# Mutating a minibinder against GraR

The target is the response regulatory domain of Staphylococcus aureus GraR.

Target sequence: QILLVEDDNTLFQELKKELEQWDFNVAGIEDFGKVMDTFESFNPEIVILDVQLPKYDGFYWCRKMREVSNVPILFLSSRDNPMDQVMSMELGADDYMQKPFYTNVLIAKLQAIY

Starting binder: PLSREMRDLIETFREVKRIYRRFMRELREELEEGEGREEIRKLIEEEEEWFEEYEERQIALMREVAEEEANQ

Computed backbone of the complex, before any changes:
């Protein structure tokens, strides 16, 4: 089960479709002010978390998730910036990918986490 | 007493700032070790801009949250 926290609906639908072809069950976020509600109810095995989100960014949500869970977190970022990667790992994420990325690389990273 | 939402924002901002400061100190030390590289100088400038933008956005969000809480 994968929780995909991505506010770009086009990218969300593309990733969901690809992940489902690899037999992942994918849920998204309806209210980006209440990401933790979905996180706790869905109880995902992996979180894919965009750094840039409406209102609260991915760093905020990563810290909140780490208060209650050791679930694998993979960050996505559209910036080619080492600080995003450093922040991601220091705040407790397990991996990081820069957008744009090849879907097969994402799948490989997810399979390595399992 | 601060709301939980505001406390969580402040704690996240503080943690990001602490990580940023440590990373920047390491970069500046590498530059000062006598063999400054153009790449390191450019990286320092990029990361300073990154943090300025991050900080501005967090301060604006904290103000927005405080206003929302004052209106309840």
């Amino acid at each position: 089960q994968i929780l995909l926290v991505e506010d770009d609906n086009t990218l969300f639908q593309e990733l969901k479709k690809e992940l489902e072809q690899w037999d992942f069950n994918v849920a998204g976020i309806e209210d980006f002010g209440k990401v933790m509600d979905t996180f706790e109810s869905f109880n995902p095995e992996i979180v894919i978390l965009d750094v840039q989100l409406p209102k609260y960014d991915g760093f905020y949500w990563c810290r909140k998730m780490r208060e209650v869970s050791n679930v694998p977190i993979l960050f996505l970022s559209s910036r080619d910036n080492p600080m995003d990667q450093v922040m991601s790992m220091e705040l407790g994420a397990d991996d990081y990918m820069q957008k744009p990325f090849y879907t097969n690389v994402l799948i490989a990273k997810l399979q390595a986490i399992y | 007493p601060l709301s939980r939402e505001m406390r969580d924002l402040i704690e996240t901002f503080r943690e990001v700032k602490r990580i940023y400061r440590r990373f920047m100190r390491e970069l500046r030390e590498e530059l000062e070790e006598g063999e400054g590289r153009e790449e390191i100088r450019k990286l320092i400038e990029e990361e300073e801009e990154w943090f300025e933008e991050y900080e501005e956005r967090q301060i604006a969000l904290m103000r927005e949250v405080a206003e929302e809480e004052a209106n309840q």

All structures and binding outcomes here are computed predictions, not experimental measurements.

## R4D, L9M, I19H and E47Y

Problem: In the starting binder, the first parent, Arg4 lies near target Lys64, Leu9 touches target Tyr56 and Tyr60, and Ile19 meets target Met87, Glu90 and Leu91. Glu47 hydrogen-bonds to target Asn81 and touches Met83. What does mutating all four do?

Solution: The variant ranks far lower. Met9 keeps both tyrosine contacts, but Tyr47 loses the hydrogen bond, and His19 trades target Leu91 for a hydrogen bond to Glu90's backbone. A polar ring may suit that largely hydrophobic patch poorly.

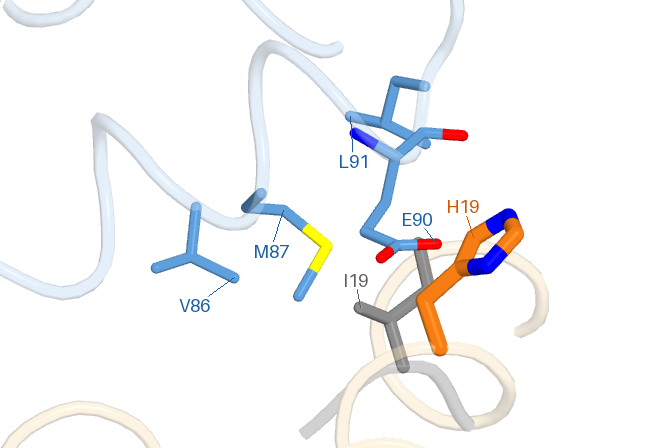
I19H beside target Met87, Glu90 and Leu91, with the old side chain gray, the new orange and target residues blue. Only one of the repeated predictions is pictured each time, with dashes for its possible hydrogen bonds; only those that persist from model to model count as bonds in the text.

## L9V, E46D, L61M and E68G

Problem: Binder Leu9 and Leu61 both touch target Tyr56, Glu68 forms a salt bridge with target Lys55, and Glu46 has no stable partner. How does this variant compare?

Solution: It ranks lower than the parent. Val9 and Met61 retain their contacts and Asp46 gains none. Gly68 loses the salt bridge and may loosen the second helix, either of which could contribute.

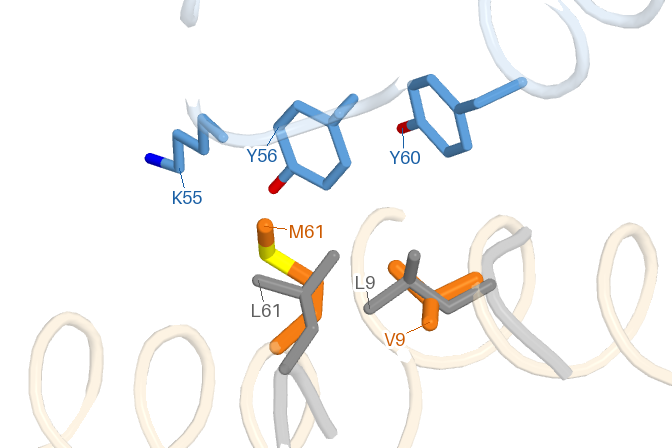
L61M and L9V beside target Lys55, Tyr56 and Tyr60.

## E11A and F23Y

Problem: On the binder's first helix, Glu11 pairs with target Arg63 but lies near acidic Glu67. Phe23 rests against target Met83 and Val86. What follows from these mutations?

Solution: Together they are predicted to improve binding, and the variant becomes the parent. Ala11 only grazes target Arg63, while Tyr23 keeps both hydrophobic contacts. Relief of charge repulsion may help, though neither mutation is tested alone.

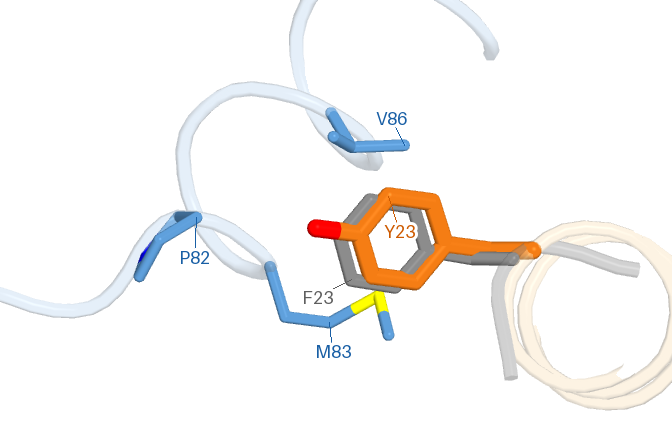
F23Y beside target Pro82, Met83 and Val86.

## A11M, R22L, L43F and E47D

Problem: Binder Ala11 grazes target Arg63, Arg22 pairs with target Glu90, Leu43 touches target Pro82, and Glu47 hydrogen-bonds to target Asn81. Where does this variant rank?

Solution: Lower than the parent. Met11 lies against target Arg63, but the other three interactions disappear, as does a salt bridge from binder Glu15 to Arg63. These losses probably outweigh the added packing.

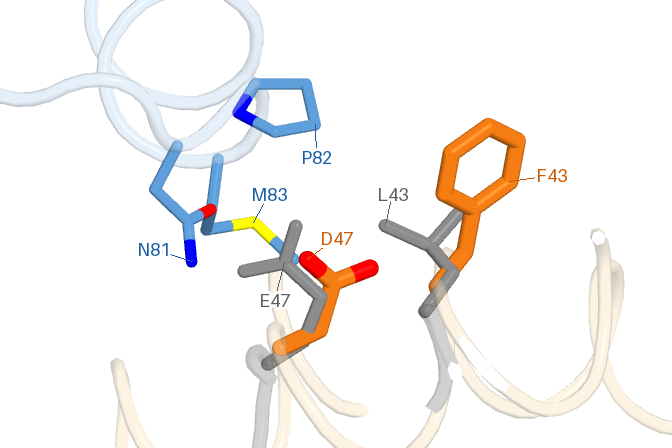
E47D and L43F near target Asn81, Pro82 and Met83.

## E46Q and L61W

Problem: On the binder's second helix, Glu46 brushes target Asn81, and Leu61 contacts target Lys55 and Tyr56. What do an amide and a large ring change?

Solution: The pair is predicted to be neutral, so the parent stays. Gln46 hydrogen-bonds to target Asp80's backbone, and Trp61 keeps leucine's partners. Binder Asp8 and Thr12 gain contacts while Glu5 loses its own, so the changes may cancel.

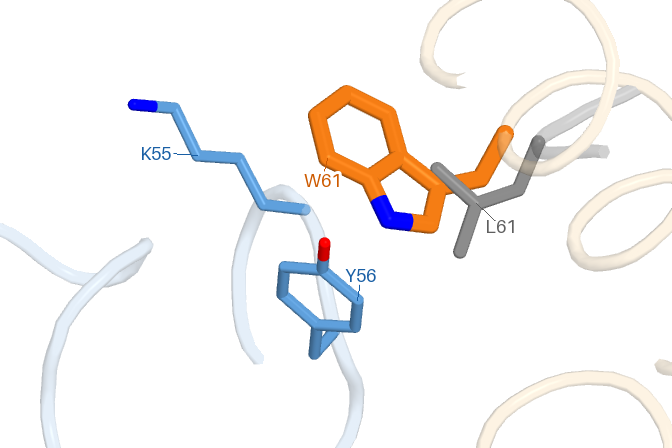
L61W beside target Lys55 and Tyr56.

## E5K and I19V

Problem: Binder Glu5 pairs with target Lys55 and hydrogen-bonds to Tyr56, while Ile19 sits against target Met87, Glu90 and Leu91. What happens when one reverses charge and the other shrinks?

Solution: The variant ranks far lower and cannot be placed reliably on the target. Lys5 might repel target Lys55, and Val19 might underfill its patch, but no dependable contacts support either idea.

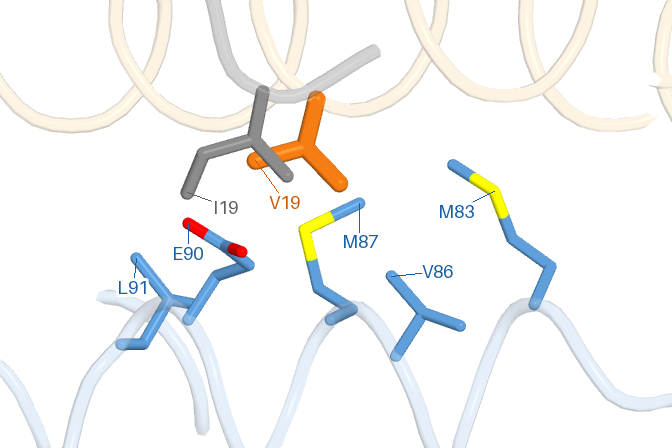
I19V near target Met87, Glu90 and Leu91.

## E29R, R37V, E46M and E47A

Problem: Binder Glu29 and Arg37 lack stable target contacts. Glu46 skims target Asn81, while Glu47 hydrogen-bonds to it and touches target Met83. How do their replacements fare?

Solution: The variant ranks higher, and all four mutations carry forward. Met46 lies against target Asn81 and Pro82, with its backbone hydrogen-bonded to Asn81. Ala47 still touches target Met83. Although binder Thr12, Tyr20 and Leu43 lose some packing, nonpolar side chains may fit this loop-to-helix junction better than two glutamates. The other two mutations could also contribute.

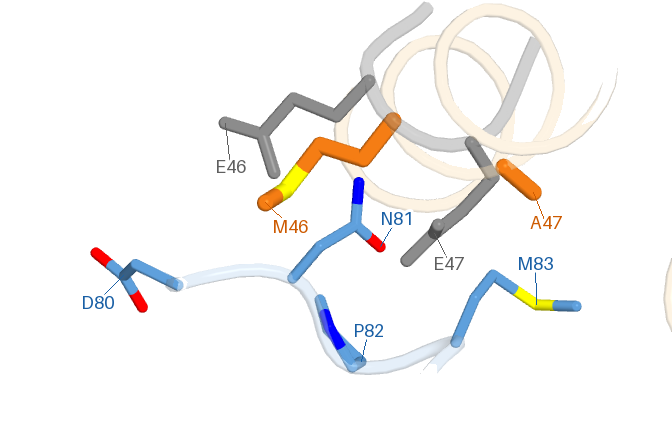
E47A and E46M beside target Asp80, Asn81, Pro82 and Met83.

## W50V and L61Y

Problem: Binder Trp50 touches target Phe59, Asn81, Met83 and Met87 and hydrogen-bonds to Asp84. Leu61 meets target Lys55 and Tyr56. What do these mutations do?

Solution: They are predicted to impair binding severely, leaving the binder's placement uncertain. Valine has neither tryptophan's broad ring nor its side-chain hydrogen-bond donor, a plausible cause, though Tyr61 may share responsibility.

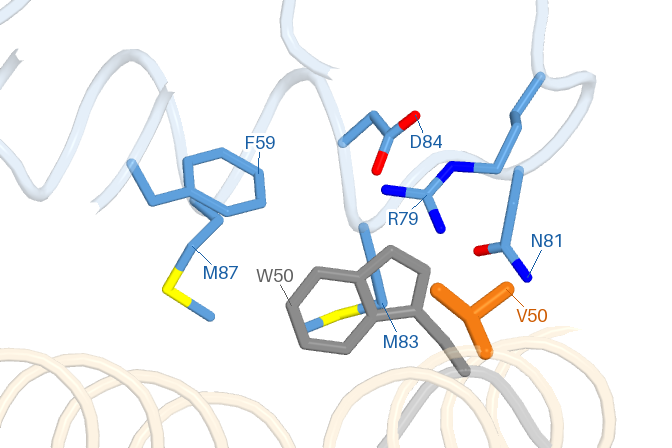
W50V, overlaid on the parent's pose, near target Phe59, Met83, Asp84 and Met87.

## L9I and R22G

Problem: Binder Leu9 touches target Tyr56 and Tyr60, and Arg22 forms a salt bridge with target Glu90. How do isoleucine and glycine compare?

Solution: The variant ranks about level and is not kept. Ile9 retains only target Tyr56, Gly22 loses the bridge, and binder Asp8 gains one to target Arg63. The Glu90 bridge therefore seems dispensable, or at least replaceable.

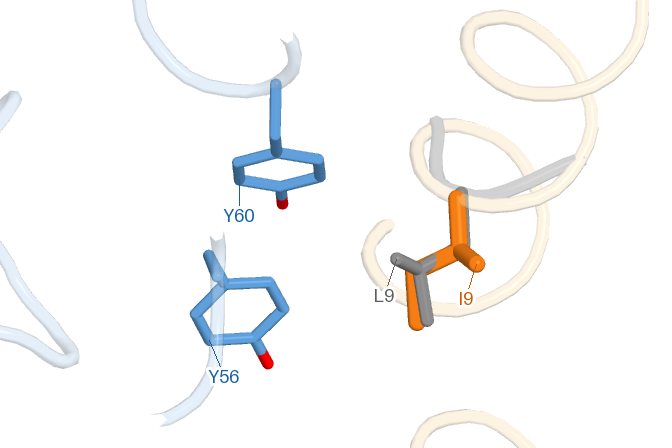
L9I beside target Tyr56 and Tyr60.

## T12V and L61Y

Problem: Binder Thr12 rests on target Tyr60, and Leu61 on target Lys55 and Tyr56. What is the effect of mutating both?

Solution: The combination is predicted to be deleterious. Val12 adds contacts with target Phe59 and Arg63, but Tyr61 loses target Tyr56. That loss, or removal of threonine's hydroxyl, may outweigh the extra packing.

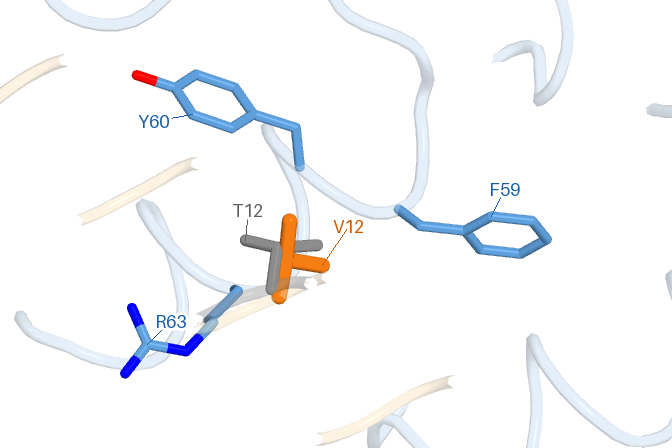
T12V beside target Phe59, Tyr60 and Arg63.

## A11Q, R22K, Q58N and V65Y

Problem: Binder Arg22 pairs with target Glu90. Ala11 lightly touches target Arg63, Gln58 skims target Asp57, and Val65 brushes target Lys55 and Tyr56. How does this variant rank?

Solution: It ranks lower. Lys22 preserves its bridge, Gln11 and Tyr65 remain peripheral, and Asn58 loses contact. Binder Glu68 no longer pairs with target Lys55, which may matter, as in the variant containing E68G.

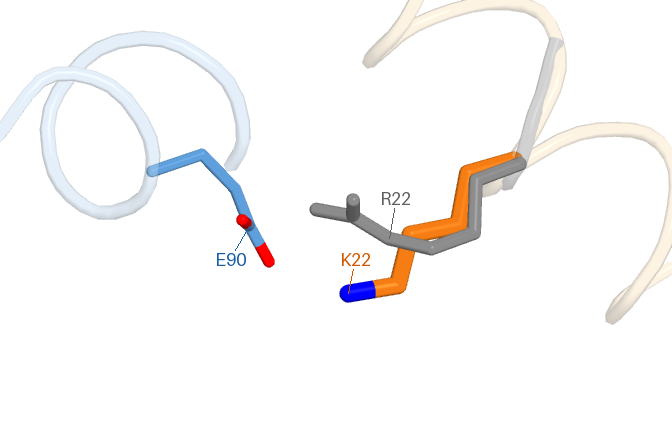
R22K beside target Glu90.

## E15D, R22F, L43Y and Y54I

Problem: Binder Glu15 pairs with target Arg63 and touches Leu91, while Arg22 pairs with target Glu90. Leu43 grazes target Pro82, and Tyr54 brushes target Asp57 and Phe59. What do the four mutations bring?

Solution: They are predicted to be strongly deleterious, and no reliable binding arrangement emerges. The shorter Asp15 might struggle to reach target Arg63, but the cause remains unresolved.

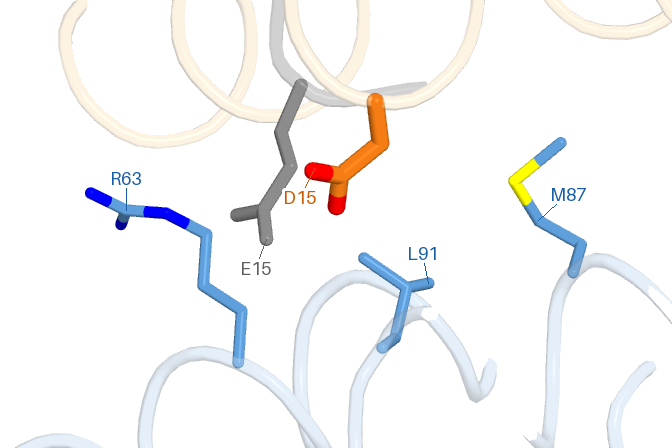
E15D, overlaid on the parent's pose, near target Arg63, Met87 and Leu91.

## L9V and W50V

Problem: Binder Leu9 meets target Tyr56 and Tyr60, while Trp50 spans target Phe59, Asn81, Met83, Asp84 and Met87. How does valine at both positions fare?

Solution: This variant ranks far lower. Val9 keeps both tyrosines, but Val50 reaches only target Asn81. Binder Met46 also loses its hydrogen bond and its contact with target Pro82. Both variants containing W50V fall sharply, implicating tryptophan's loss without isolating it.

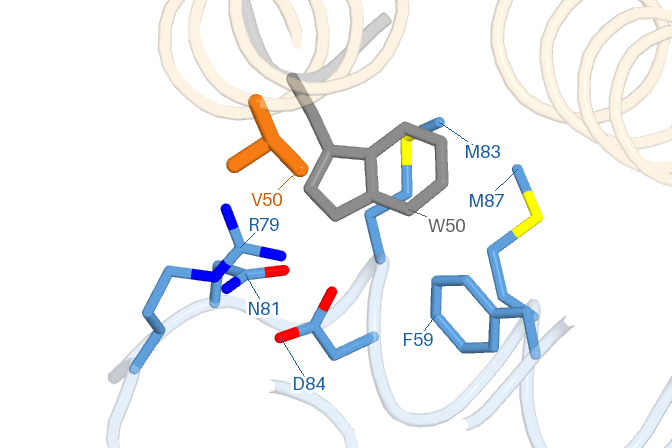
W50V near target Phe59, Asn81, Met83, Asp84 and Met87.

## D8A and I19W

Problem: Binder Asp8 touches target Tyr60 and pairs with Lys64, close to acidic Glu67. Ile19 contacts target Met87, Glu90 and Leu91. What follows from shrinking one and enlarging the other?

Solution: The mutations are predicted to impair binding greatly, with no trustworthy placement on the target. Tryptophan may crowd the patch that isoleucine fits, and alanine cannot form a salt bridge.

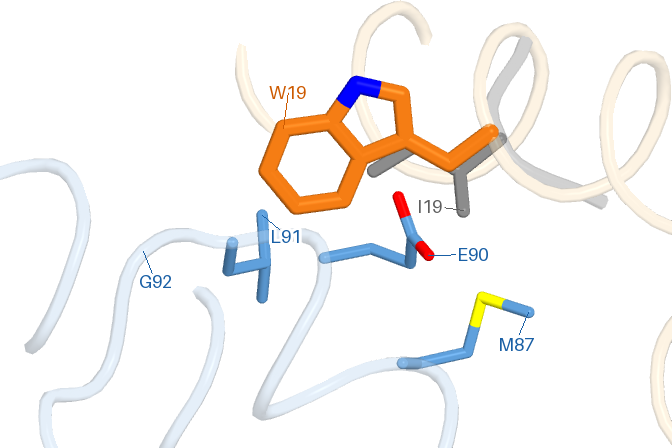
I19W near target Met87, Glu90, Leu91 and Gly92.

## R22Y and M46F

Problem: Binder Arg22 pairs with target Glu90, and Met46 engages target Asn81 and Pro82. How do two aromatic replacements compare?

Solution: The variant ranks lower. Tyr22 has no stable partner, while Phe46 adds target Met83 but loses the backbone hydrogen bond to Asn81. Since the variant containing R22G is neutral, a poorer fit of the rigid ring at position 46 seems the likelier cause.

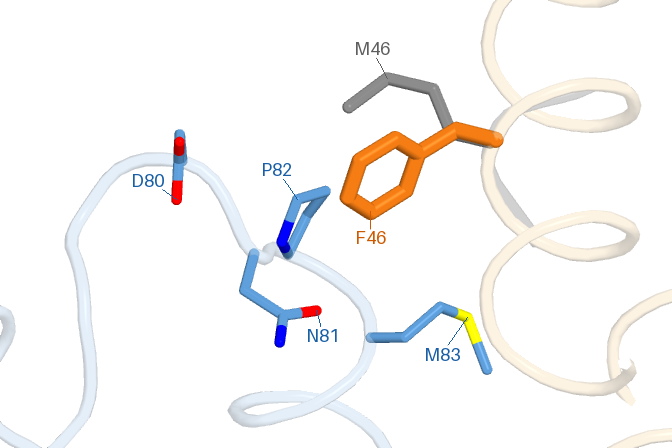
M46F beside target Asn81, Pro82 and Met83.

## E15L, V16N, L61A and N71Q

Problem: Binder Glu15 engages target Arg63 and Leu91, Val16 touches target Met87, and Leu61 meets target Lys55 and Tyr56. Asn71 has no stable partner. Where does this variant rank?

Solution: Far lower than the parent. Leu15 keeps target Leu91 but loses the salt bridge, Asn16 puts a polar amide against target Met87, and Ala61 only grazes target Lys55. All three could contribute, whereas Gln71 remains uninvolved in the interface.

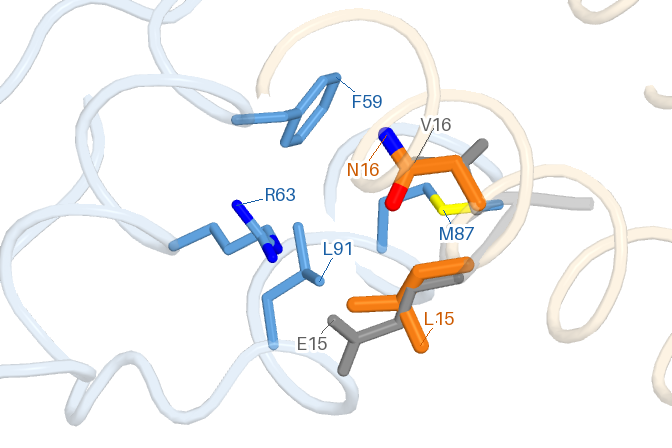
V16N and E15L near target Phe59, Arg63, Met87 and Leu91.

## What the predictions favor

The best design carries E11A, F23Y, E29R, R37V, E46M and E47A. It ranks far higher than the start and has a confidently predicted interface.

Final binder: PLSREMRDLIATFREVKRIYRRYMRELRRELEEGEGVEEIRKLIEMAEEWFEEYEERQIALMREVAEEEANQ

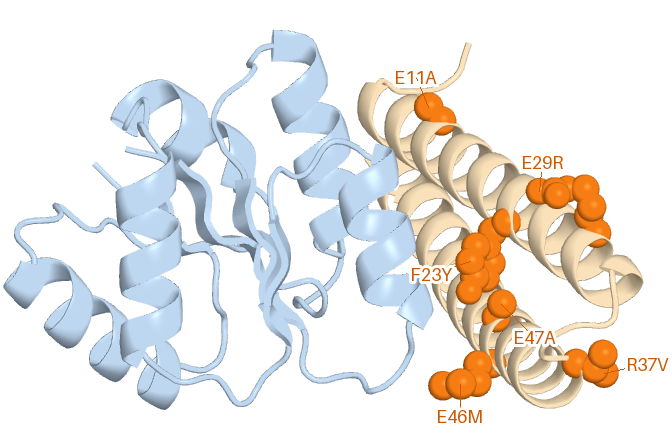
The final complex, with the target pale blue, the binder pale orange and side chains that differ from the start as orange spheres.

The predictions favor a hydrophobic center, although the mutations come in groups and each position's role is inferred. Binder Trp50 supplies a broad ring against target Phe59, Met83 and Met87, plus a hydrogen bond to Asp84. Aliphatic Val16 and Ile19 cover target Met87, and aromatic Tyr23 meets target Met83 and Val86. Flexible Met46 and small Ala47 suit the target's Asn81 to Met83 stretch, while binder Leu9 and Leu61 provide nonpolar bulk against target Tyr56.

Around this center, the predictions favor acidic binder residues at 8, 15 and 68, facing target Lys64, Arg63 and Lys55 respectively, and a small side chain at binder position 11. Binder Arg22 appears less important. The predictions argue against shrinking Trp50, changing Ile19's size or polarity, making Val16 polar, putting phenylalanine at 46, or removing those three acidic residues' salt bridges.